Designing a minibinder against an Nlp family transcriptional regulator

The target, an Nlp family transcriptional regulator from Rhodobacterales: MTKDAISWHPADVRAAVSKAGSTLAKIAEDAGLHVSTAQQALKRPCYAGEQAIAQFLGVPAHHIWPGRYDSAGLPKHPRIRKQLNADNSAVECQKEMAA

The starting binder, 74 residues long: SNYEPFDPELYDDDVFEYFEEKIKKMPDPEEAKRLLDAIRELRRLIESTDDPRRRRRYKREMFYNVQRLEKLLN

Predicted complex (target, then binder):
């Protein structure tokens, strides 16, 4: 099986969040992130948003976005991986948003 | 890029609902309501216009309105 496995469709993520009684904006707020951070995760690699959604749903982030993580469960994106090694991961996907 | 460009698609119905809930709790919500209404309309215009110059103008206007609204809410 290739690691190009298909991520959940954004609509499926939204449906799961809605069925669990929340919204993407509320998930982001509850995690201390900018209000659009979870929406950003639906469109592109965004570690902070991915982790917030995954933690809320109780599903590992690599199950939702398998193509964004390696076999060890670490994000593949070089910039995000470098940021995690520096322990500043929460800021990466929201650079022009108020931090 | 060195900035994430402003992306109107990130400001979807979940975000609008969040803004509405925050606005309801404000002691003086009228300016925030106007900004949110303008933001909704600008997103519709961005999605429907075929003219790239108009789309860019609408994106700039939406960005400014979002920044101002977020400042009022914080």
């Amino acid at each position: 099986m290739t690691k190009d496995a298909i991520s959940w469709h954004p609509a499926d993520v939204r449906a799961a969040v809605s069925k669990a009684g929340s919204t993407l904006a509320k998930i982001a707020e509850d995690a201390g992130l900018h209000v659009s951070t979870a929406q950003q995760a639906l469109k592109r690699p965004c570690y902070a948003g991915e982790q917030a959604i995954a933690q809320f749903l109780g599903v590992p982030a690599h199950h939702i976005w398998p193509g964004r993580y390696d076999s060890a469960g670490l994000p593949k994106h070089p910039r995000i991986r470098k940021q995690l090694n520096a322990d500043n991961s929460a800021v990466e996907c929201q650079k022009e948003m108020a931090a | 890029s060195n900035y994430e460009p402003f992306d109107p698609e990130l400001y979807d119905d979940d975000v609008f609902e969040y803004f509405e809930e925050k606005i309801k709790k404000m002691p003086d919500p009228e300016e925030a309501k106007r900004l949110l209404d303008a933001i909704r309309e600008l997103r519709r215009l961005i999605e429907s216009t075929d003219d790239p110059r108009r789309r860019r103008r609408y994106k700039r206007e939406m960005f400014y309105n979002v920044q101002r609204l977020e400042k009022l809410l914080n």

The target site comprises Arg14, Ala25, Lys26, Glu29, Ser36, Gln39, Gln40, Lys43 and Met97 in helices, and Thr23, His34, Val35 and Arg44 in loops. The binder meets it mainly through its opening loop and first helix, with Glu70 reaching in from the third helix. All structures and outcomes here come from computation, not from experiment. Mutations are always in the binder, and each mutant is built on and compared with the incumbent, the best design so far.

Problem. What does Leu10→Asp do in the opening loop?

Solution. The modelled interface deteriorates. Leucine lies against target Gln39 and Gln40. Aspartate keeps Gln40 and forms salt bridges with Lys43 and Arg44, but loses Gln39. The new charge pairs apparently cannot replace leucine's nonpolar bulk.

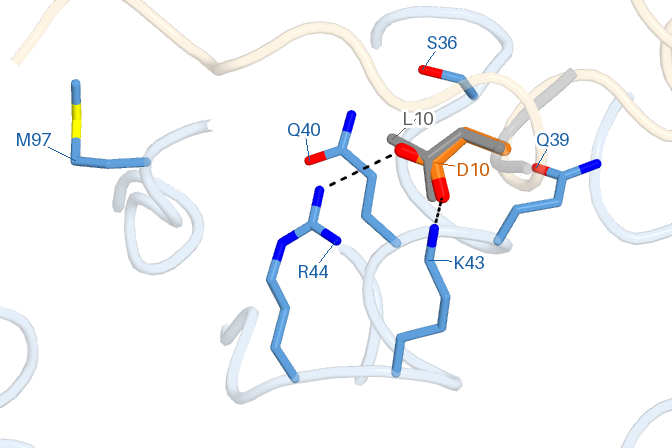
Leu10→Asp near target Gln39, Gln40, Lys43 and Arg44, with the old side chain gray, the new one orange and target residues blue. In every panel, a dashed line is a polar contact in that particular model; some don't hold up in repeat predictions, and the text doesn't count them.

Problem. How does Asp7→Trp, in the same loop, fare?

Solution. The modelled interface deteriorates sharply. Aspartate forms salt bridges with target Lys43 and Arg44, whereas the mutant cannot be placed reliably. A large neutral ring probably suits this positive patch poorly.

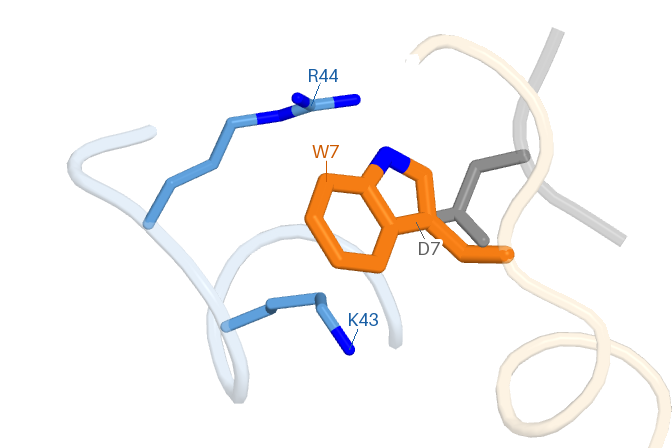
Asp7→Trp with target Lys43 and Arg44.

Problem. What follows from Tyr18→Val in the first helix?

Solution. The modelled interface improves, making this the incumbent. Valine retains tyrosine's contacts with target Glu29 and Val35 and adds Ala25, while binder Tyr11 settles against target His34. A compact nonpolar side chain may let the helix sit more snugly.

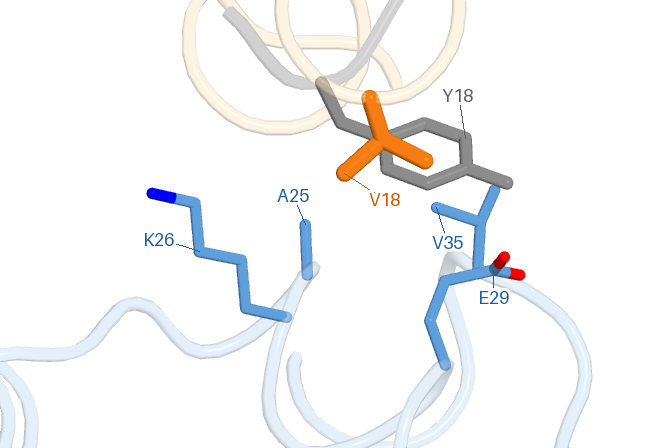
Tyr18→Val with target Ala25, Lys26, Glu29 and Val35.

Problem. What is the effect of Glu9→Gln/Glu17→Met?

Solution. The pair makes the modelled interface deteriorate. Glu9 in the loop pairs with target Lys43, and Glu17 in the first helix with target Lys26. Neither neutral replacement holds a steady contact. Lost charge pairing is the likely cause, though the cost cannot be divided between them.

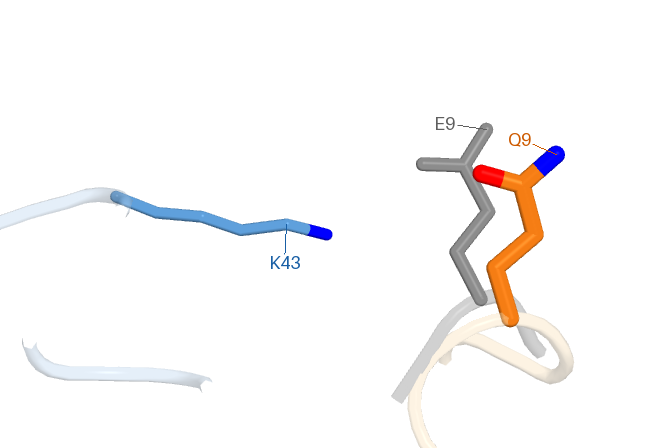
Glu9→Gln with target Lys43.

Problem. How does the first helix respond to Asp14→Phe/Glu17→Tyr/Val18→Pro?

Solution. The modelled interface deteriorates severely. The original residues touch target Thr23, Lys26 and the patch around Val35, respectively; the mutant has no dependable placement. Proline may disrupt the helix, but the exchange of acids for aromatic rings could also be responsible.

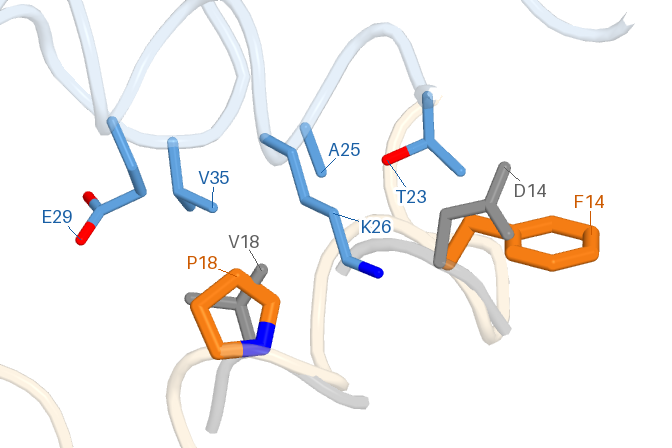
Asp14→Phe and Val18→Pro, laid onto the earlier pose, with target Thr23, Ala25, Lys26, Glu29 and Val35.

Problem. What comes of Pro5→Leu/Phe19→Tyr?

Solution. The modelled interface improves, and both mutations are carried forward. Loop position 5 has no steady target contact before or after, and either ring at position 19, in the first helix, rests on target Val35. The contacts do not explain the gain.

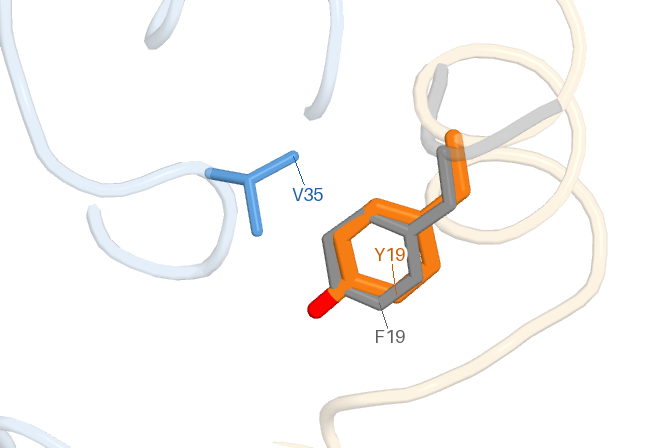
Phe19→Tyr with target Val35.

Problem. What happens with Asp12→Asn/Glu70→Gln?

Solution. A large deterioration of the modelled interface follows. In the loop, Asn12 keeps the hydrogen bond to target Gln39 but loses the salt bridge with target Arg14. In the third helix, Gln70 still hydrogen-bonds to target His34. Since these amides preserve shape, lost negative charge at either position is the likely cause.

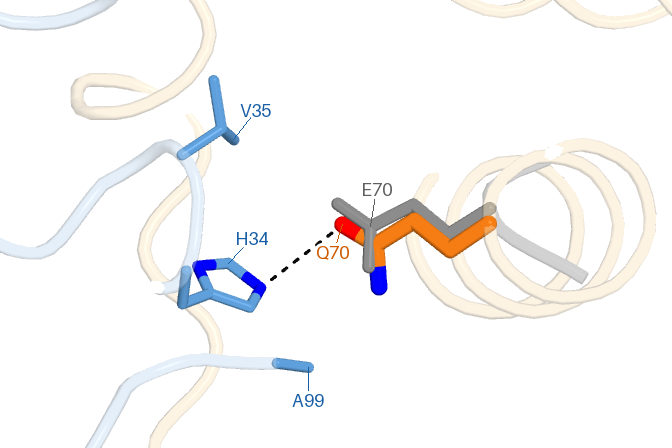
Glu70→Gln with target His34 and Val35.

Problem. How does the loop take Leu5→Met/Asp12→Tyr?

Solution. The modelled interface deteriorates greatly. Met5 gains contact with target Lys95. Tyr12 hydrogen-bonds to target Arg14 and Gln39, but cannot reproduce aspartate's salt bridge with Arg14. This again hints that an acid suits position 12, although neither mutant changes it alone.

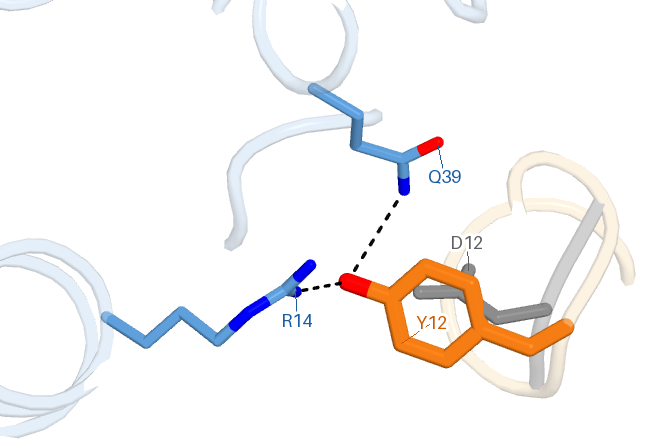
Asp12→Tyr with target Arg14 and Gln39.

Problem. What does Val15→Phe do in the first helix?

Solution. It causes the modelled interface to deteriorate sharply. Valine sits against target Val35, while phenylalanine leaves the binder's position uncertain. The ring is probably too bulky for this space.

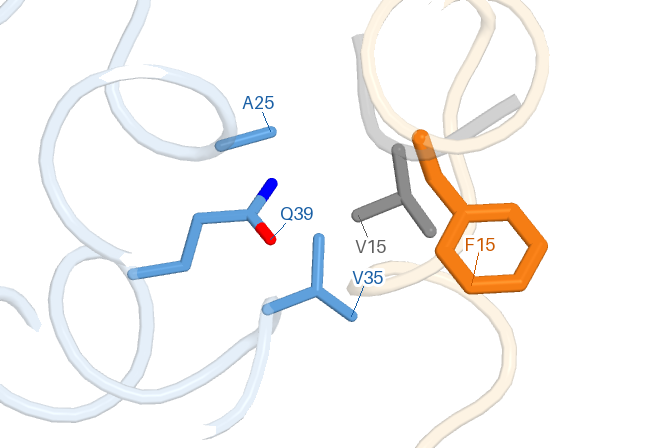
Val15→Phe with target Ala25, Val35 and Gln39.

Problem. What results from Phe6→Tyr/Glu9→Val/Glu70→Asp?

Solution. The modelled interface deteriorates. The binder shifts, and loop residue Tyr6 gains contacts with target Gln39, Gln40 and Lys43, while Asp70 keeps the hydrogen bond to target His34. However, binder positions 7 and 9 lose their salt bridges with Lys43, and Leu10 no longer rests on the glutamines. These losses seem to outweigh the gains.

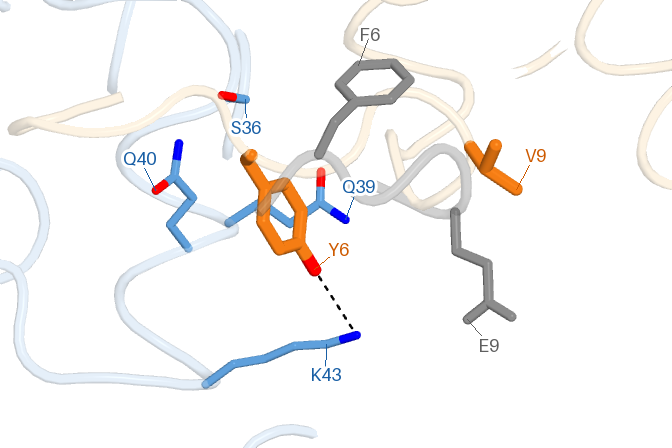
Phe6→Tyr and Glu9→Val, with the old binder laid onto the new pose, beside target Ser36, Gln39, Gln40 and Lys43.

Problem. How does Asn2→Ile/Leu5→Ile/Asp14→Ser compare?

Solution. The modelled interface deteriorates markedly. Loop positions 2 and 5 lack steady target contacts either way. In the first helix, Ser14 stays against target Thr23 and hydrogen-bonds to Gln39, but gives up the salt bridge that Asp14 makes with target Arg14 in this incumbent. That loss is a plausible, unisolated cause.

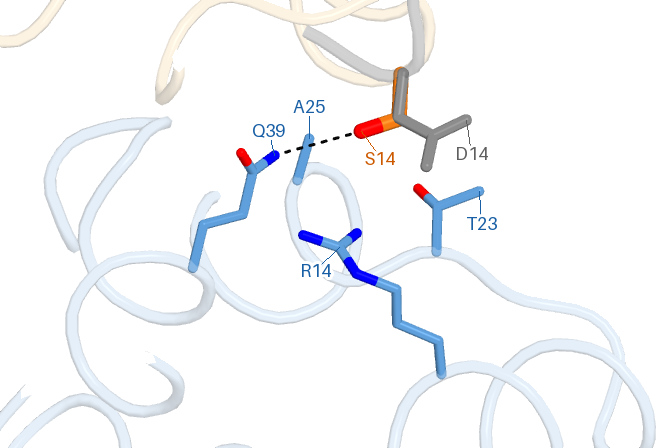
Asp14→Ser with target Arg14, Thr23, Ala25 and Gln39.

Problem. What is the outcome of Glu9→Val/Tyr11→Trp/Tyr19→Ile?

Solution. Here the modelled interface deteriorates steeply. Ile19 still meets target Val35, but Trp11 only grazes target His34, where tyrosine rested. The binder shifts, and new contacts from its residues 4 and 5 apparently fail to repay the lost Lys43 salt bridges and Leu10 packing. Both Glu9→Val mutants show these losses, suggesting that Glu9 helps position the loop.

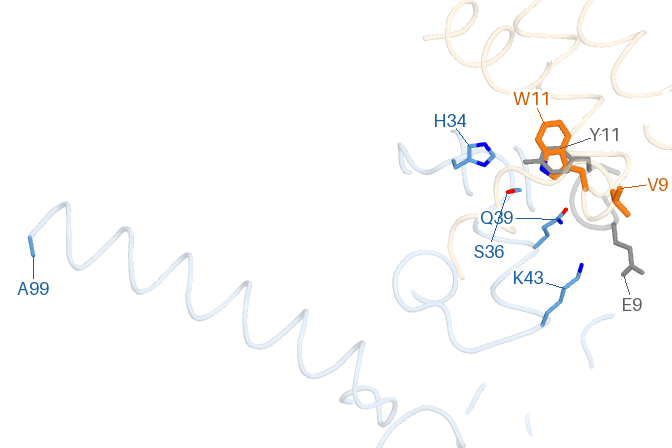
Tyr11→Trp and Glu9→Val with target His34, Ser36, Gln39 and Lys43.

Problem. What does Val18→Leu/Asp28→Asn/Glu70→Tyr bring?

Solution. It brings a large deterioration in the modelled interface. Leu18 keeps target Ala25 and Glu29 but loses Lys26 and Val35. Target His34 loses both its hydrogen bond from position 70 and its contact with binder Tyr11. Loop position 28 has no steady partner either way, so the larger side chains at 18 and 70 are the likelier causes.

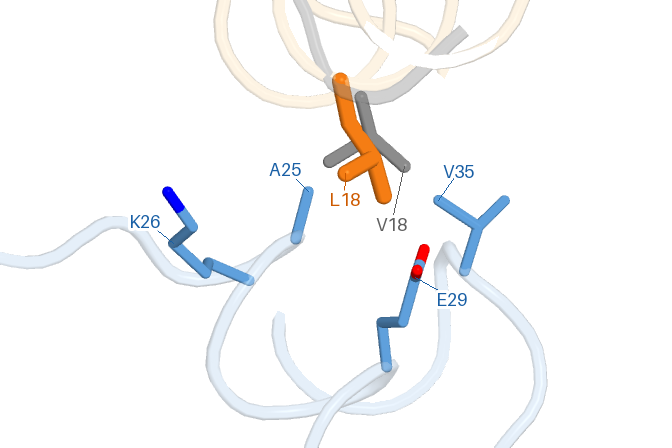
Val18→Leu with target Ala25, Lys26, Glu29 and Val35.

Problem. What does Leu5→Phe do?

Solution. The modelled interface is essentially unchanged, and the incumbent stays. Leucine has no steady partner and phenylalanine merely brushes target Met97, suggesting that this loop position is peripheral.

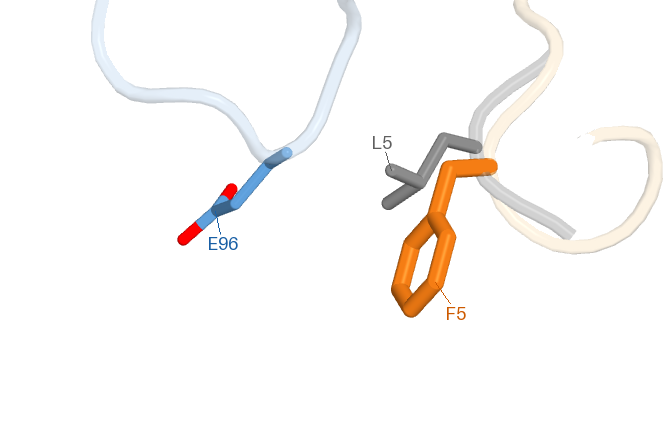
Leu5→Phe with target Glu96.

Problem. What about Leu5→Phe/Val15→Glu/Glu70→Asp?

Solution. The modelled interface improves, and all three mutations enter the incumbent. Glu15 keeps valine's contact with target Val35, adds Ala25 and hydrogen-bonds to Gln39; its flexible stem can pack while its tip accepts a hydrogen bond. Asp70 still bonds to target His34. Binder Tyr11 gains target Ser36 and the Leu10 backbone bonds to Gln39, while Asp12 loses its links to Arg14 and Gln39, which are evidently dispensable here. Since Leu5→Phe alone changes little, the gain probably comes from Glu15, Asp70 or both.

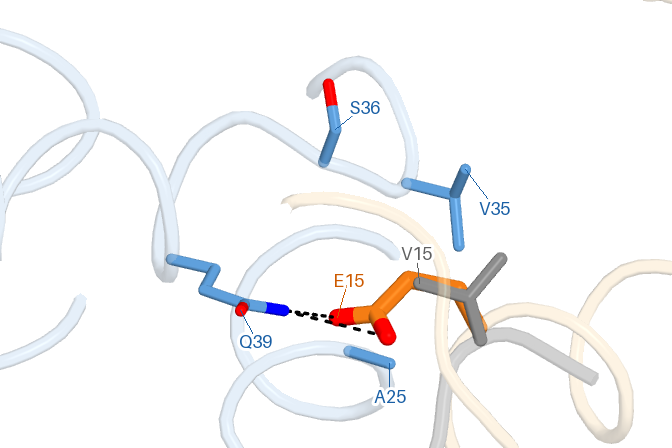
Val15→Glu with target Ala25, Val35, Ser36 and Gln39.

Problem. How does Glu9→Met/Asp14→Glu fare?

Solution. The modelled interface deteriorates substantially. Met9 trades a salt bridge with target Lys43 for a glancing touch, and binder Tyr11 loses target Ser36. Glu14 keeps target Thr23 and gains a salt bridge with Arg14 and a hydrogen bond to the Leu24 backbone. Those gains make the loss of Glu9 the likelier problem, though the longer Glu14 may contribute.

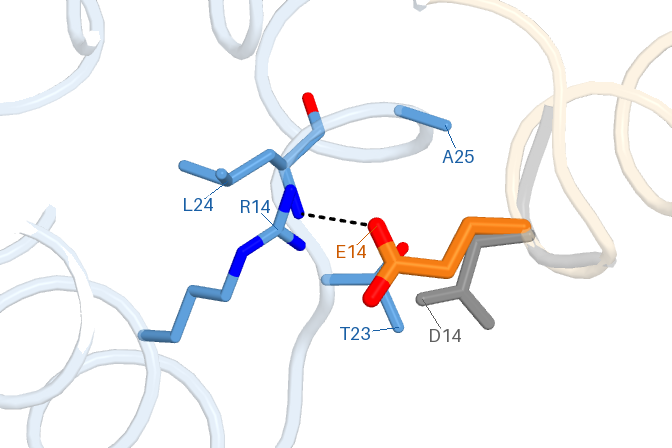
Asp14→Glu with target Arg14, Thr23, Leu24 and Ala25.

Problem. What is the effect of Glu15→Lys?

Solution. The modelled interface deteriorates drastically. Glutamate contacts target Ala25, Val35 and Gln39, but with lysine no credible arrangement emerges. Valine is tolerated here without a hydrogen bond, so lysine's length or its positive charge, on a face bearing several basic target residues, is the more likely obstacle.

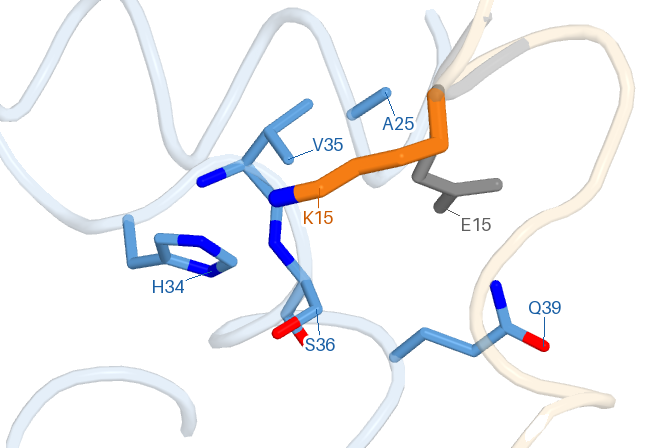
Glu15→Lys, laid onto the earlier pose, with target Ala25, His34, Val35, Ser36 and Gln39.

The best design overall carries Pro5→Phe/Val15→Glu/Tyr18→Val/Phe19→Tyr/Glu70→Asp relative to the start. Its modelled interface is greatly improved and is predicted with confidence.

Its sequence: SNYEFFDPELYDDDEFEVYEEKIKKMPDPEEAKRLLDAIRELRRLIESTDDPRRRRRYKREMFYNVQRLDKLLN

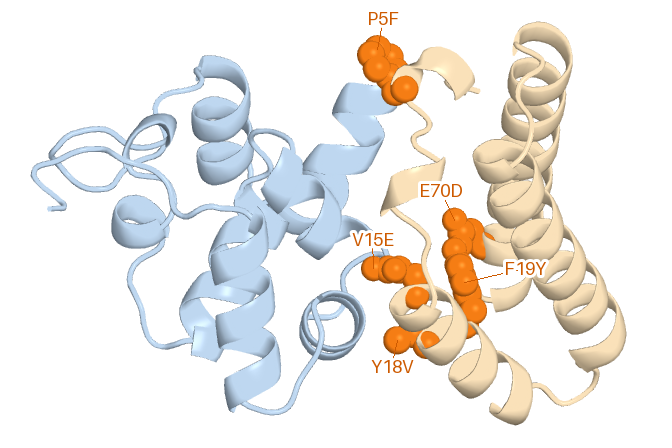
The final complex, with the target pale blue, the binder pale orange and side chains that differ from the start as orange spheres.

In the opening loop, the predictions favor acids at binder positions 7 and 9 facing target Lys43, leucine at 10 against Gln39 and Gln40, and tyrosine at 11 against His34 and Ser36. In the first helix, they favor glutamate at 15 reaching Gln39, compact valine at 18 beside Ala25 and Val35, and tyrosine at 19 on Val35. An acid at 70 serves target His34, and binder Lys22, never varied, pairs with target Glu29. Aspartates at 12 and 14 appear worth keeping, while position 5 seems permissive. Only positions 5, 7, 10, 15 and 18 are tested singly, so the other preferences are less certain.

The predictions disfavor bulky rings at 7, 15 and 18, lysine at 15, aspartate at 10, and mutants that strip acids from the binding face, even when new contacts appear elsewhere.